# Designing a minibinder for 4a-hydroxytetrahydrobiopterin dehydratase

The target is 4a-hydroxytetrahydrobiopterin dehydratase from unclassified Crocinitomicaceae.

Target sequence: MNDSELYKFLNKYNWEIIENQIYKKFIFQNFSKATKFYNLIADEADKKNHHPKVISSYNKLEVFLTTHDEEEITYKDIELGITISNLFNNNYDE

Starting binder: QSEAERLLSFSNIELIVEFYEGPEAERNAIYDAYRAETGIDFDDVDTDTRIAFIRRKLREAVEAAQ

Co-folded model of the target and the binder:
Amino acid sequence: MNDSELYKFLNKYNWEIIENQIYKKFIFQNFSKATKFYNLIADEADKKNHHPKVISSYNKLEVFLTTHDEEEITYKDIELGITISNLFNNNYDE
Amino acid sequence: QSEAERLLSFSNIELIVEFYEGPEAERNAIYDAYRAETGIDFDDVDTDTRIAFIRRKLREAVEAAQ
């Protein structure tokens, strides 16, 4: 996989690489907003048949994406990452 | 069509990024075509199916330009 393409995604959408995963933390006004966003993520993950690791801490969601059976970051992680970022920007970015 | 040929040379990551960042009209055309062929919302299919469909439409565009 070409590293320059991966870095275009990271810079455009403000994700990071952590231990062979892409990662982003989302912060919300309150727990209810974070919970609703998690449900939006879950719906998209099911549609794409690709699922993140999510850590929920009150008003924060930390999202990790990797392709476990490849043990690397793949285009599946990138598409879901873009989708999650667009969901946030379209619904919560004020 | 040189644009379709250029896009066919893209990796899967490049193609996905281009799909989301490219012209809305081109995205809408893919959504419309998929719905017309299958009756399914393009947002409801997995990444492998989405990439395969986009590449097929690009190949069709190249062939039509000959």
């Amino acid at each position: 996989m070409n590293d320059s393409e991966l870095y275009k995604f990271l810079n455009k959408y403000n994700w990071e690489i952590i231990e062979n995963q892409i990662y982003k933390k989302f912060i919300f006004q309150n727990f209810s907003k974070a919970t609703k966003f998690y449900n939006l993520i879950a719906d998209e993950a099911d549609k794409k048949n690709h699922h993140p690791k999510v850590i929920s801490s009150y008003n924060k969601l930390e999202v990790f994406l990797t392709t476990h059976d490849e043990e690397e970051i793949t285009y599946k992680d990138i598409e879901l990452g873009i989708t999650i970022s667009n969901l946030f920007n379209n619904n919560y970015d004020e | 069509q040189s644009e379709a040929e250029r896009l066919l040379s893209f990796s899967n990551i490049e193609l996905i990024v281009e799909f989301y960042e490219g012209p809305e009209a081109e995205r809408n055309a893919i959504y419309d075509a998929y719905r017309a062929e299958t009756g399914i919302d393009f947002d409801d299919v997995d990444t492998d199916t989405r990439i395969a469909f986009i590449r097929r439409k690009l190949r069709e565009a190249v062939e039509a330009a000959q």

All structures and binding effects described here are computed predictions, not measurements.

## Variant 1

Problem: In the binder's second helix, Glu14 lies against target Glu5, Ile16 contacts target Tyr75 and Glu79, and Val17 grazes target Ile78 and Ile82. What does Glu14Asn + Ile16His + Val17Leu do?

Solution: Predicted binding is far weaker than for the starting design, and the binder cannot be placed reliably. Polar histidine may suit Ile16's site poorly, but no mutation is isolated.

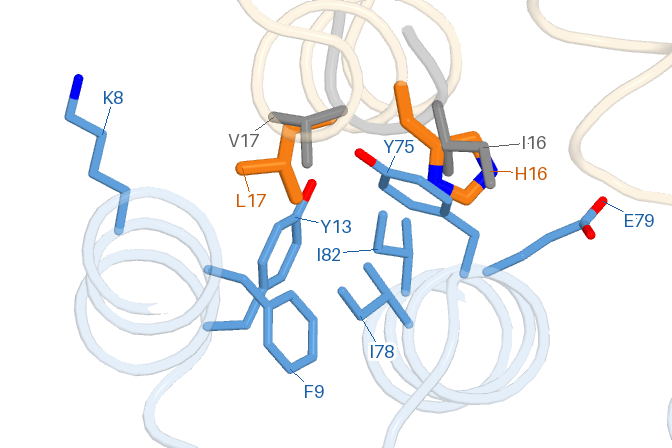
Ile16His and Val17Leu near target Tyr75, Ile78, Glu79 and Ile82, with old side chains gray, new ones orange and target residues blue. These views use one predicted model apiece and draw its polar contacts as dashes; the text goes by what most predictions agree on, which may be fewer bonds.

## Variant 2

Problem: Binder Asn12, early in helix 2, rests against target Tyr75. How does Asn12Phe fare?

Solution: The modelled binding is much weaker, with no dependable binding arrangement. Aromatic rings can stack, but phenylalanine may be too bulky here or disturb the helix's start.

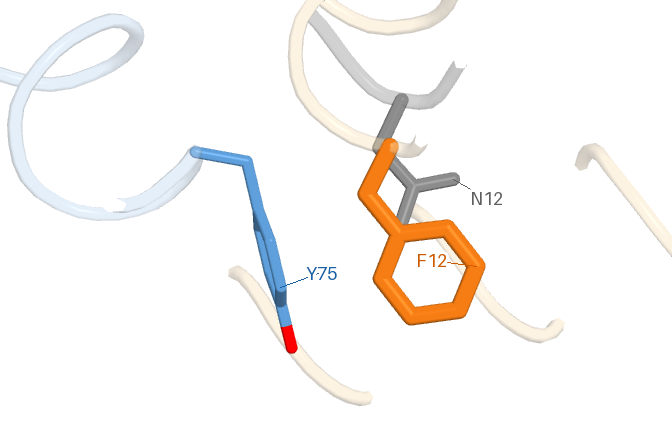
Asn12Phe beside target Tyr75.

## Variant 3

Problem: Binder Ile16 lies against target Tyr75 and Glu79. What follows from Ile16Ser alone?

Solution: Predicted binding weakens sharply, and the binder's position becomes uncertain. Serine, like histidine, is polar, suggesting that this site needs a nonpolar side chain to cover the tyrosine ring.

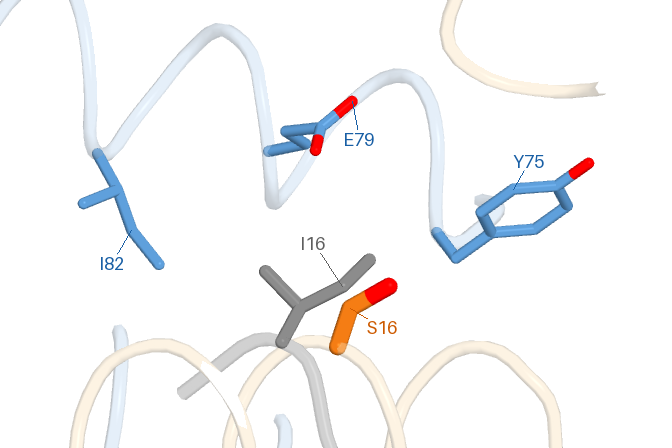
Ile16Ser with target Tyr75, Glu79 and Ile82.

## Variant 4

Problem: Binder loop residue Ser11 hydrogen-bonds to target Glu5. Tyr20, in helix 2, hydrogen-bonds to target Glu79 and contacts Ile82. What about Ser11Asp + Tyr20Phe?

Solution: Far weaker binding is predicted, and no trustworthy complex emerges. Aspartate could repel target Glu5, while phenylalanine lacks the hydroxyl that Glu79 can accept a bond from. Either could be responsible.

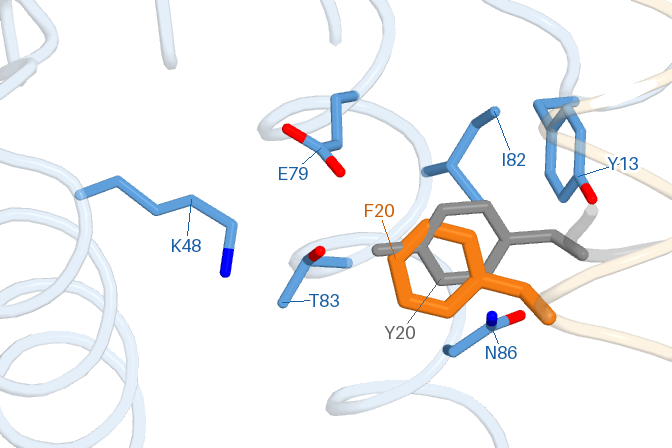
Tyr20Phe near target Glu79 and Ile82.

## Variant 5

Problem: Binder Glu21, in helix 2, touches target Lys12 and hydrogen-bonds to Tyr13. What does shortening it by Glu21Asp do?

Solution: Predicted binding is stronger, making this the best design so far. Aspartate keeps both contacts, and binder Val17 now reaches target Lys8. The shorter acid may let the helix settle closer.

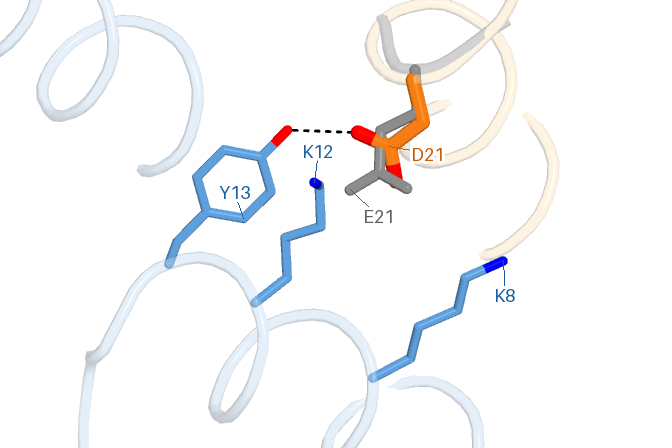
Glu21Asp with target Lys8, Lys12 and Tyr13.

## Variant 6

Problem: Binder Ser11 and Glu14 meet target Glu5, while Tyr20 meets target Glu79 and Ile82. How does Ser11Glu + Glu14Phe + Tyr20Trp compare?

Solution: Against the best design so far, predicted binding is much weaker and the docking unreliable. An acid at 11 again accompanies loss of the tyrosine hydroxyl, so these effects remain inseparable, and the larger rings may add crowding.

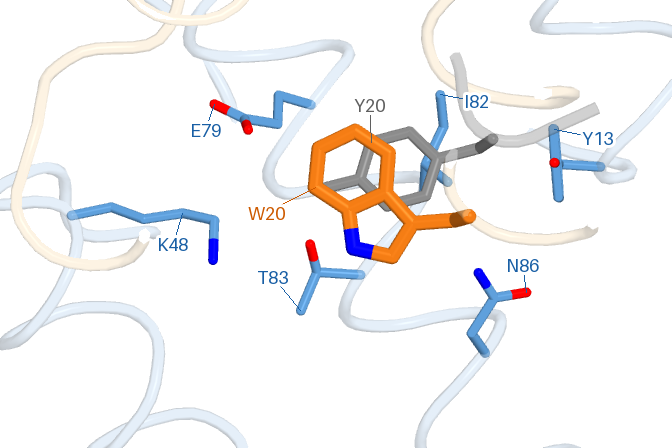
Tyr20Trp near target Glu79 and Ile82.

## Variant 7

Problem: Binder Asn12 touches target Tyr75, and loop residue Asp44 forms a salt bridge with target Lys47. Thr47, in binder helix 4, contacts target Tyr75, Lys76 and Glu79. What does Asn12Pro + Asp44Ser + Thr47Ser do?

Solution: The computed binding is far weaker. Pro12 still touches target Tyr75, but Ser44 only brushes Lys47, and Ser47 hydrogen-bonds to Glu79 without lying snugly against it. Binder Asp21, Asp46 and Asp48 also lose contacts with target Lys12, Lys48 and Lys76, respectively, suggesting widespread loosening.

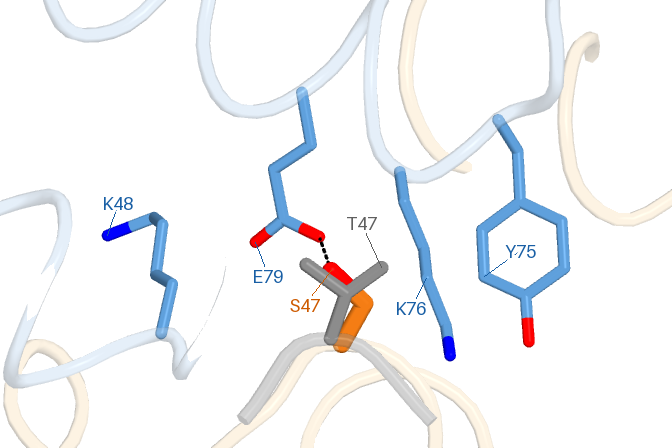
Thr47Ser with target Tyr75, Lys76 and Glu79.

## Variant 8

Problem: Binder Asp21 touches target Lys12 and hydrogen-bonds to Tyr13. What happens with the similarly sized Asp21Asn?

Solution: Predicted binding becomes much weaker. Asparagine keeps those contacts and adds a hydrogen bond to target Lys12, while binder Ile16 loses target Tyr75. Since both acids fare better, negative charge near target Lys8 and Lys12 probably matters more than the added bond.

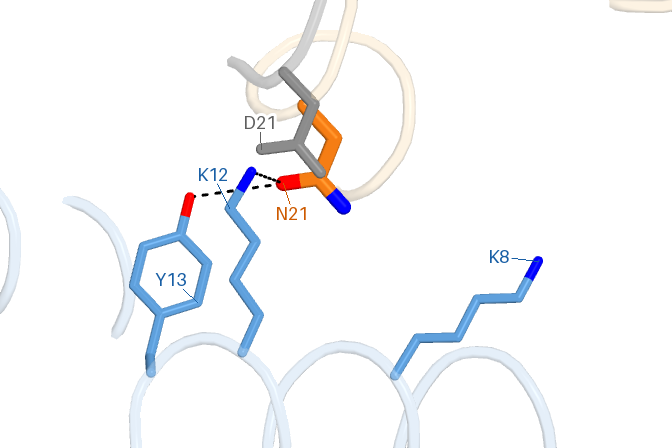
Asp21Asn with target Lys8, Lys12 and Tyr13.

## Variant 9

Problem: Binder loop residue Phe10 has no consistent target contact, and Glu14 sits close to the like charge of target Glu5. What is the effect of Phe10Met + Glu14Gln?

Solution: Stronger binding is predicted, and both mutations join Glu21Asp in the best design so far. Gln14 still touches target Glu5, presumably without the repulsion. Met10 makes no lasting contact, though an indirect contribution is possible.

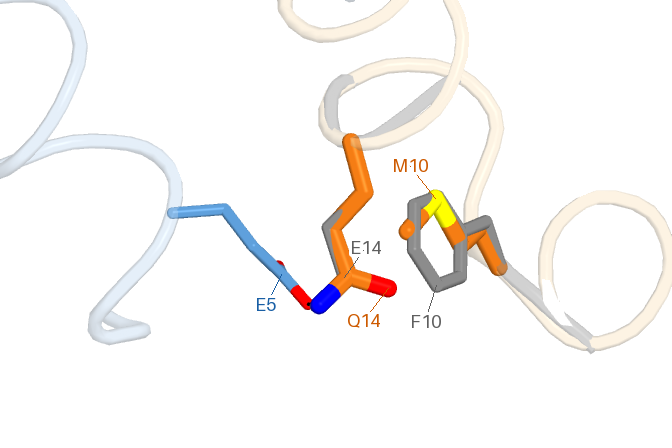
Glu14Gln and Phe10Met, shown with target Glu5.

## Variant 10

Problem: Binder Val17 contacts target Lys8, while Glu26 in helix 3 and Asp41 in a loop lack regular target contacts. How does Val17Leu + Glu26Asp + Asp41Ser fare?

Solution: Predicted binding is stronger, and the best design so far takes all three. Leu17 reaches target Phe9 as well as Lys8, although binder Glu18 loses a salt bridge to Lys8. The other two remain out of contact. Added hydrophobic contact is the likeliest explanation, and leucine now seems an unlikely cause of variant 1's result.

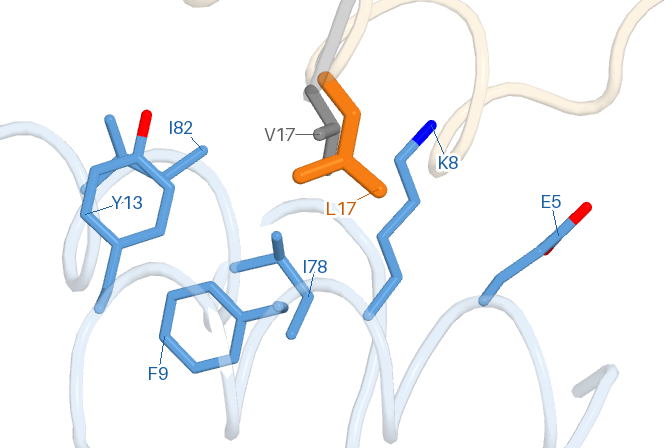
Val17Leu with target Lys8, Phe9, Ile78 and Ile82.

## Variant 11

Problem: Binder Glu3 in helix 1 and Arg56 in helix 4 have no stable target contacts. What does Glu3Arg + Arg56Gln change?

Solution: Predicted binding is about the same, and neither mutation is kept. Neither new residue engages the target, so these charges probably matter little.

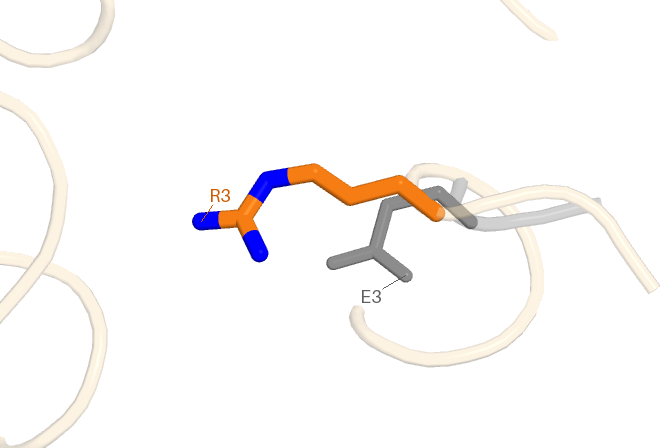
Glu3Arg, with no target residue near enough to draw.

## Variant 12

Problem: Binder Ser2 near the N-terminus, Ser9 in helix 1 and Glu63 in helix 4 make no persistent target contacts. What about Ser2Thr + Ser9Gln + Glu63Ala?

Solution: The modelled binding hardly changes, and the best design so far stands. The replacements also stay clear of the target, which likely explains this.

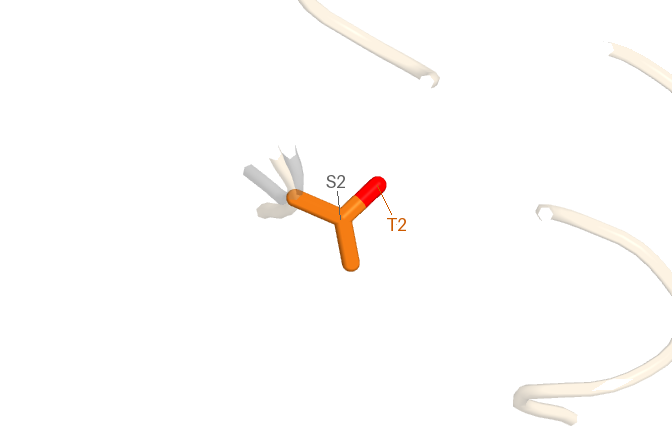
Ser2Thr, with no target residue in range.

## Variant 13

Problem: Binder Gln14 touches target Glu5, Arg35 in helix 3 lacks a regular partner, and loop residue Asp43 skims target Lys47 and Lys48. What does Gln14Gly + Arg35Phe + Asp43Lys do?

Solution: Predicted binding stays similar, so the mutations are not retained. Gly14 only grazes target Glu5, which binder Leu17 now contacts. Phe35 remains unengaged, and Lys43 brushes target Glu44 and both lysines. Lacking a negative charge may matter more at 14 than filling space.

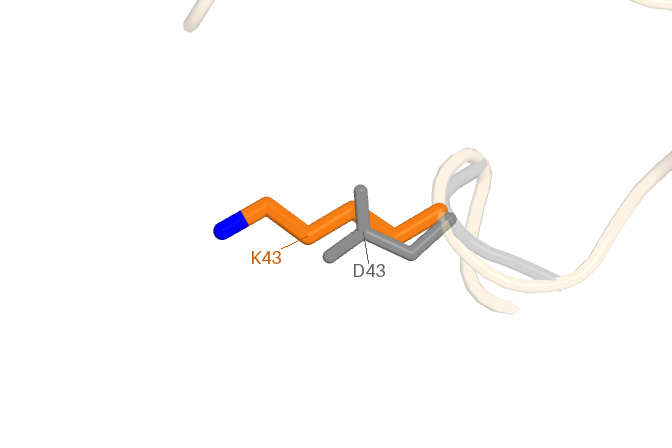
Asp43Lys, with no target residue close enough to show.

## Variant 14

Problem: Binder loop residue Val45 grazes target Lys47 and Lys48. Asp48, in binder helix 4, hydrogen-bonds to target Tyr75 and forms a salt bridge with Lys76. How does Val45Ile + Asp48Asn compare?

Solution: Weaker binding is predicted. Ile45 stays marginal, and Asn48 keeps target Tyr75 but loses the salt bridge. The missing charge is the likelier cause, though it is not tested alone.

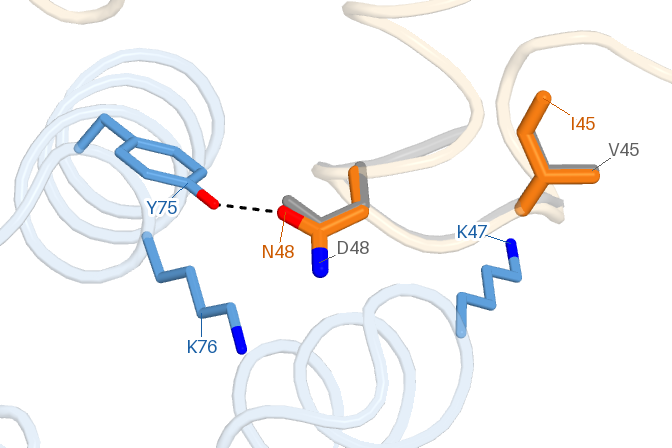
Asp48Asn and Val45Ile with target Lys47, Tyr75 and Lys76.

## Variant 15

Problem: Binder Ser9 has no sustained target contact. What does Ser9Gln do alone?

Solution: Predicted binding is essentially unchanged, and serine stays. The longer glutamine finds no partner either, consistent with variant 12.

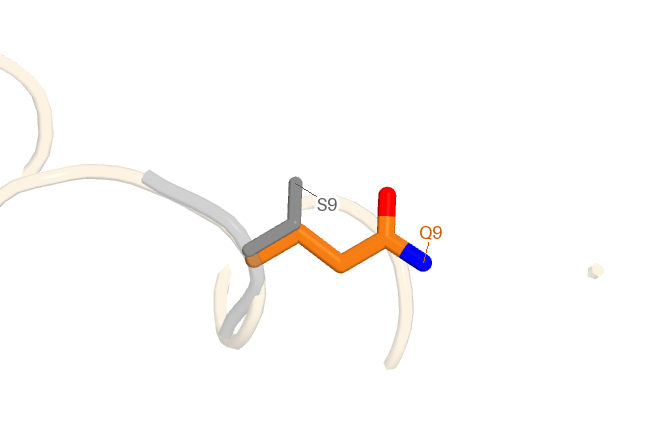
Ser9Gln, with no nearby target residue to draw.

## Variant 16

Problem: Binder Asp44 forms a salt bridge with target Lys47. What follows from Asp44Arg?

Solution: The computed binding is weaker. Arginine only skims target Lys47, and the bridge disappears, as it does with serine. This lysine appears to favor an acidic partner.

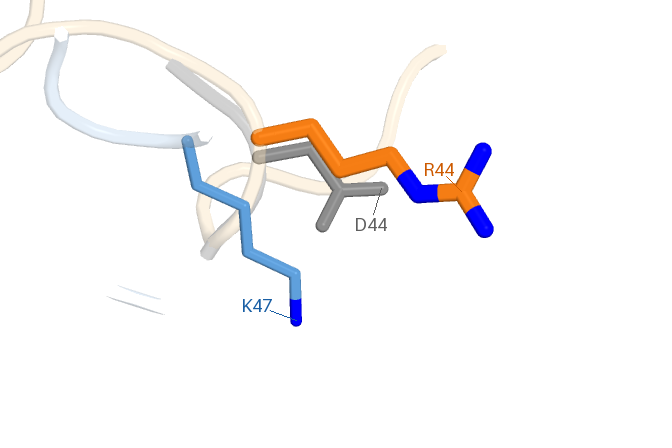
Asp44Arg beside target Lys47.

## Variant 17

Problem: Binder Glu63, near the C-terminus, does not consistently meet the target. How does Glu63Ala fare alone?

Solution: Little changes in predicted binding, and the mutation is left out. Alanine also makes no lasting contact, so the position seems peripheral.

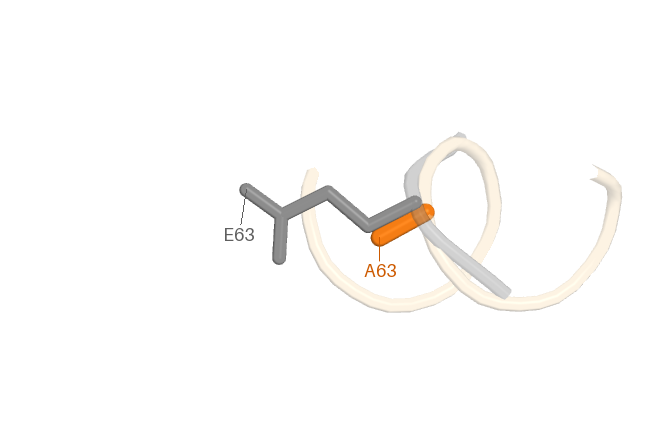
Glu63Ala, with no target residue within drawing range.

## Variant 18

Problem: Binder Ile13, in helix 2, contacts target Glu5, Tyr75 and Ile78. Binder Asp43 brushes target Lys47 and Lys48, while Asp48 bonds to target Tyr75 and Lys76. What does Ile13Val + Asp43Glu + Asp48Trp do?

Solution: Predicted binding is far weaker. Val13 keeps its partners and adds target Met1, and Glu43 stays marginal. Trp48 loses the hydrogen bond and salt bridge, merely grazing target Tyr75, while binder Thr47 loses target Lys76. Tryptophan is the main suspect, though the other mutations may contribute.

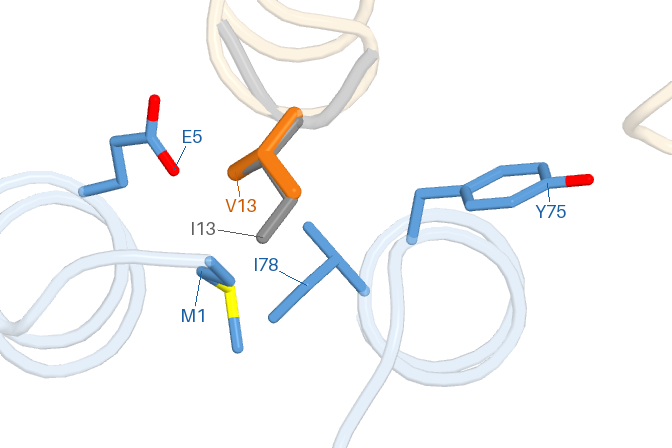
Ile13Val with target Met1, Glu5, Tyr75 and Ile78.

## What this target wants from a binder

The best design overall is variant 10, carrying Phe10Met + Glu14Gln + Val17Leu + Glu21Asp + Glu26Asp + Asp41Ser. Its predicted binding is far stronger than the starting design's, and its interface is modelled with confidence.

Final binder: QSEAERLLSMSNIQLILEFYDGPEADRNAIYDAYRAETGISFDDVDTDTRIAFIRRKLREAVEAAQ

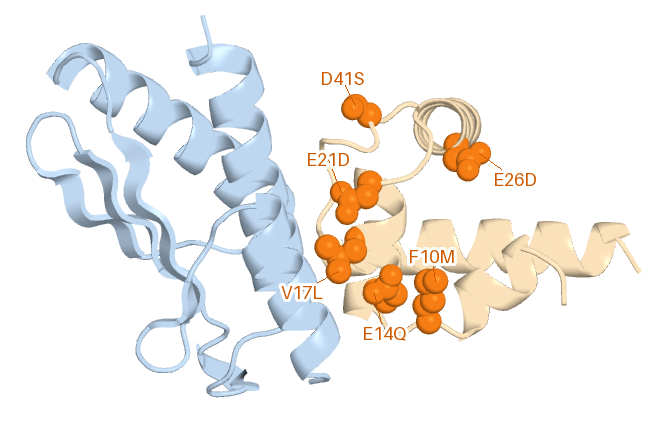
The final complex, with the target pale blue, the binder pale orange and side chains differing from the start as orange spheres.

The predictions favor nonpolar side chains along binder helix 2: Ile13 and Ile16 against target Tyr75, and Leu17 reaching target Phe9. Binder Asn12 and Ile51 also surround that tyrosine. Target Glu79 takes hydrogen bonds from binder Tyr20 and Thr47 and a salt bridge from Arg50, although none of these positions is tested alone.

They also favor matched charges: aspartates at binder positions 21, 44 and 48, near target Lys12, Lys47 and Lys76 respectively, and neutral Ser11 and Gln14 beside target Glu5.

The predictions disfavor a polar residue at binder position 16, phenylalanine at 12, and losing the negative charge at 21 or 44. Combined mutations also caution against acids at 11 or 14 and against replacing Tyr20 or Asp48. The substitutions tried at binder positions 2, 3, 9, 35, 56 and 63, away from the interface, bring no evident predicted gain.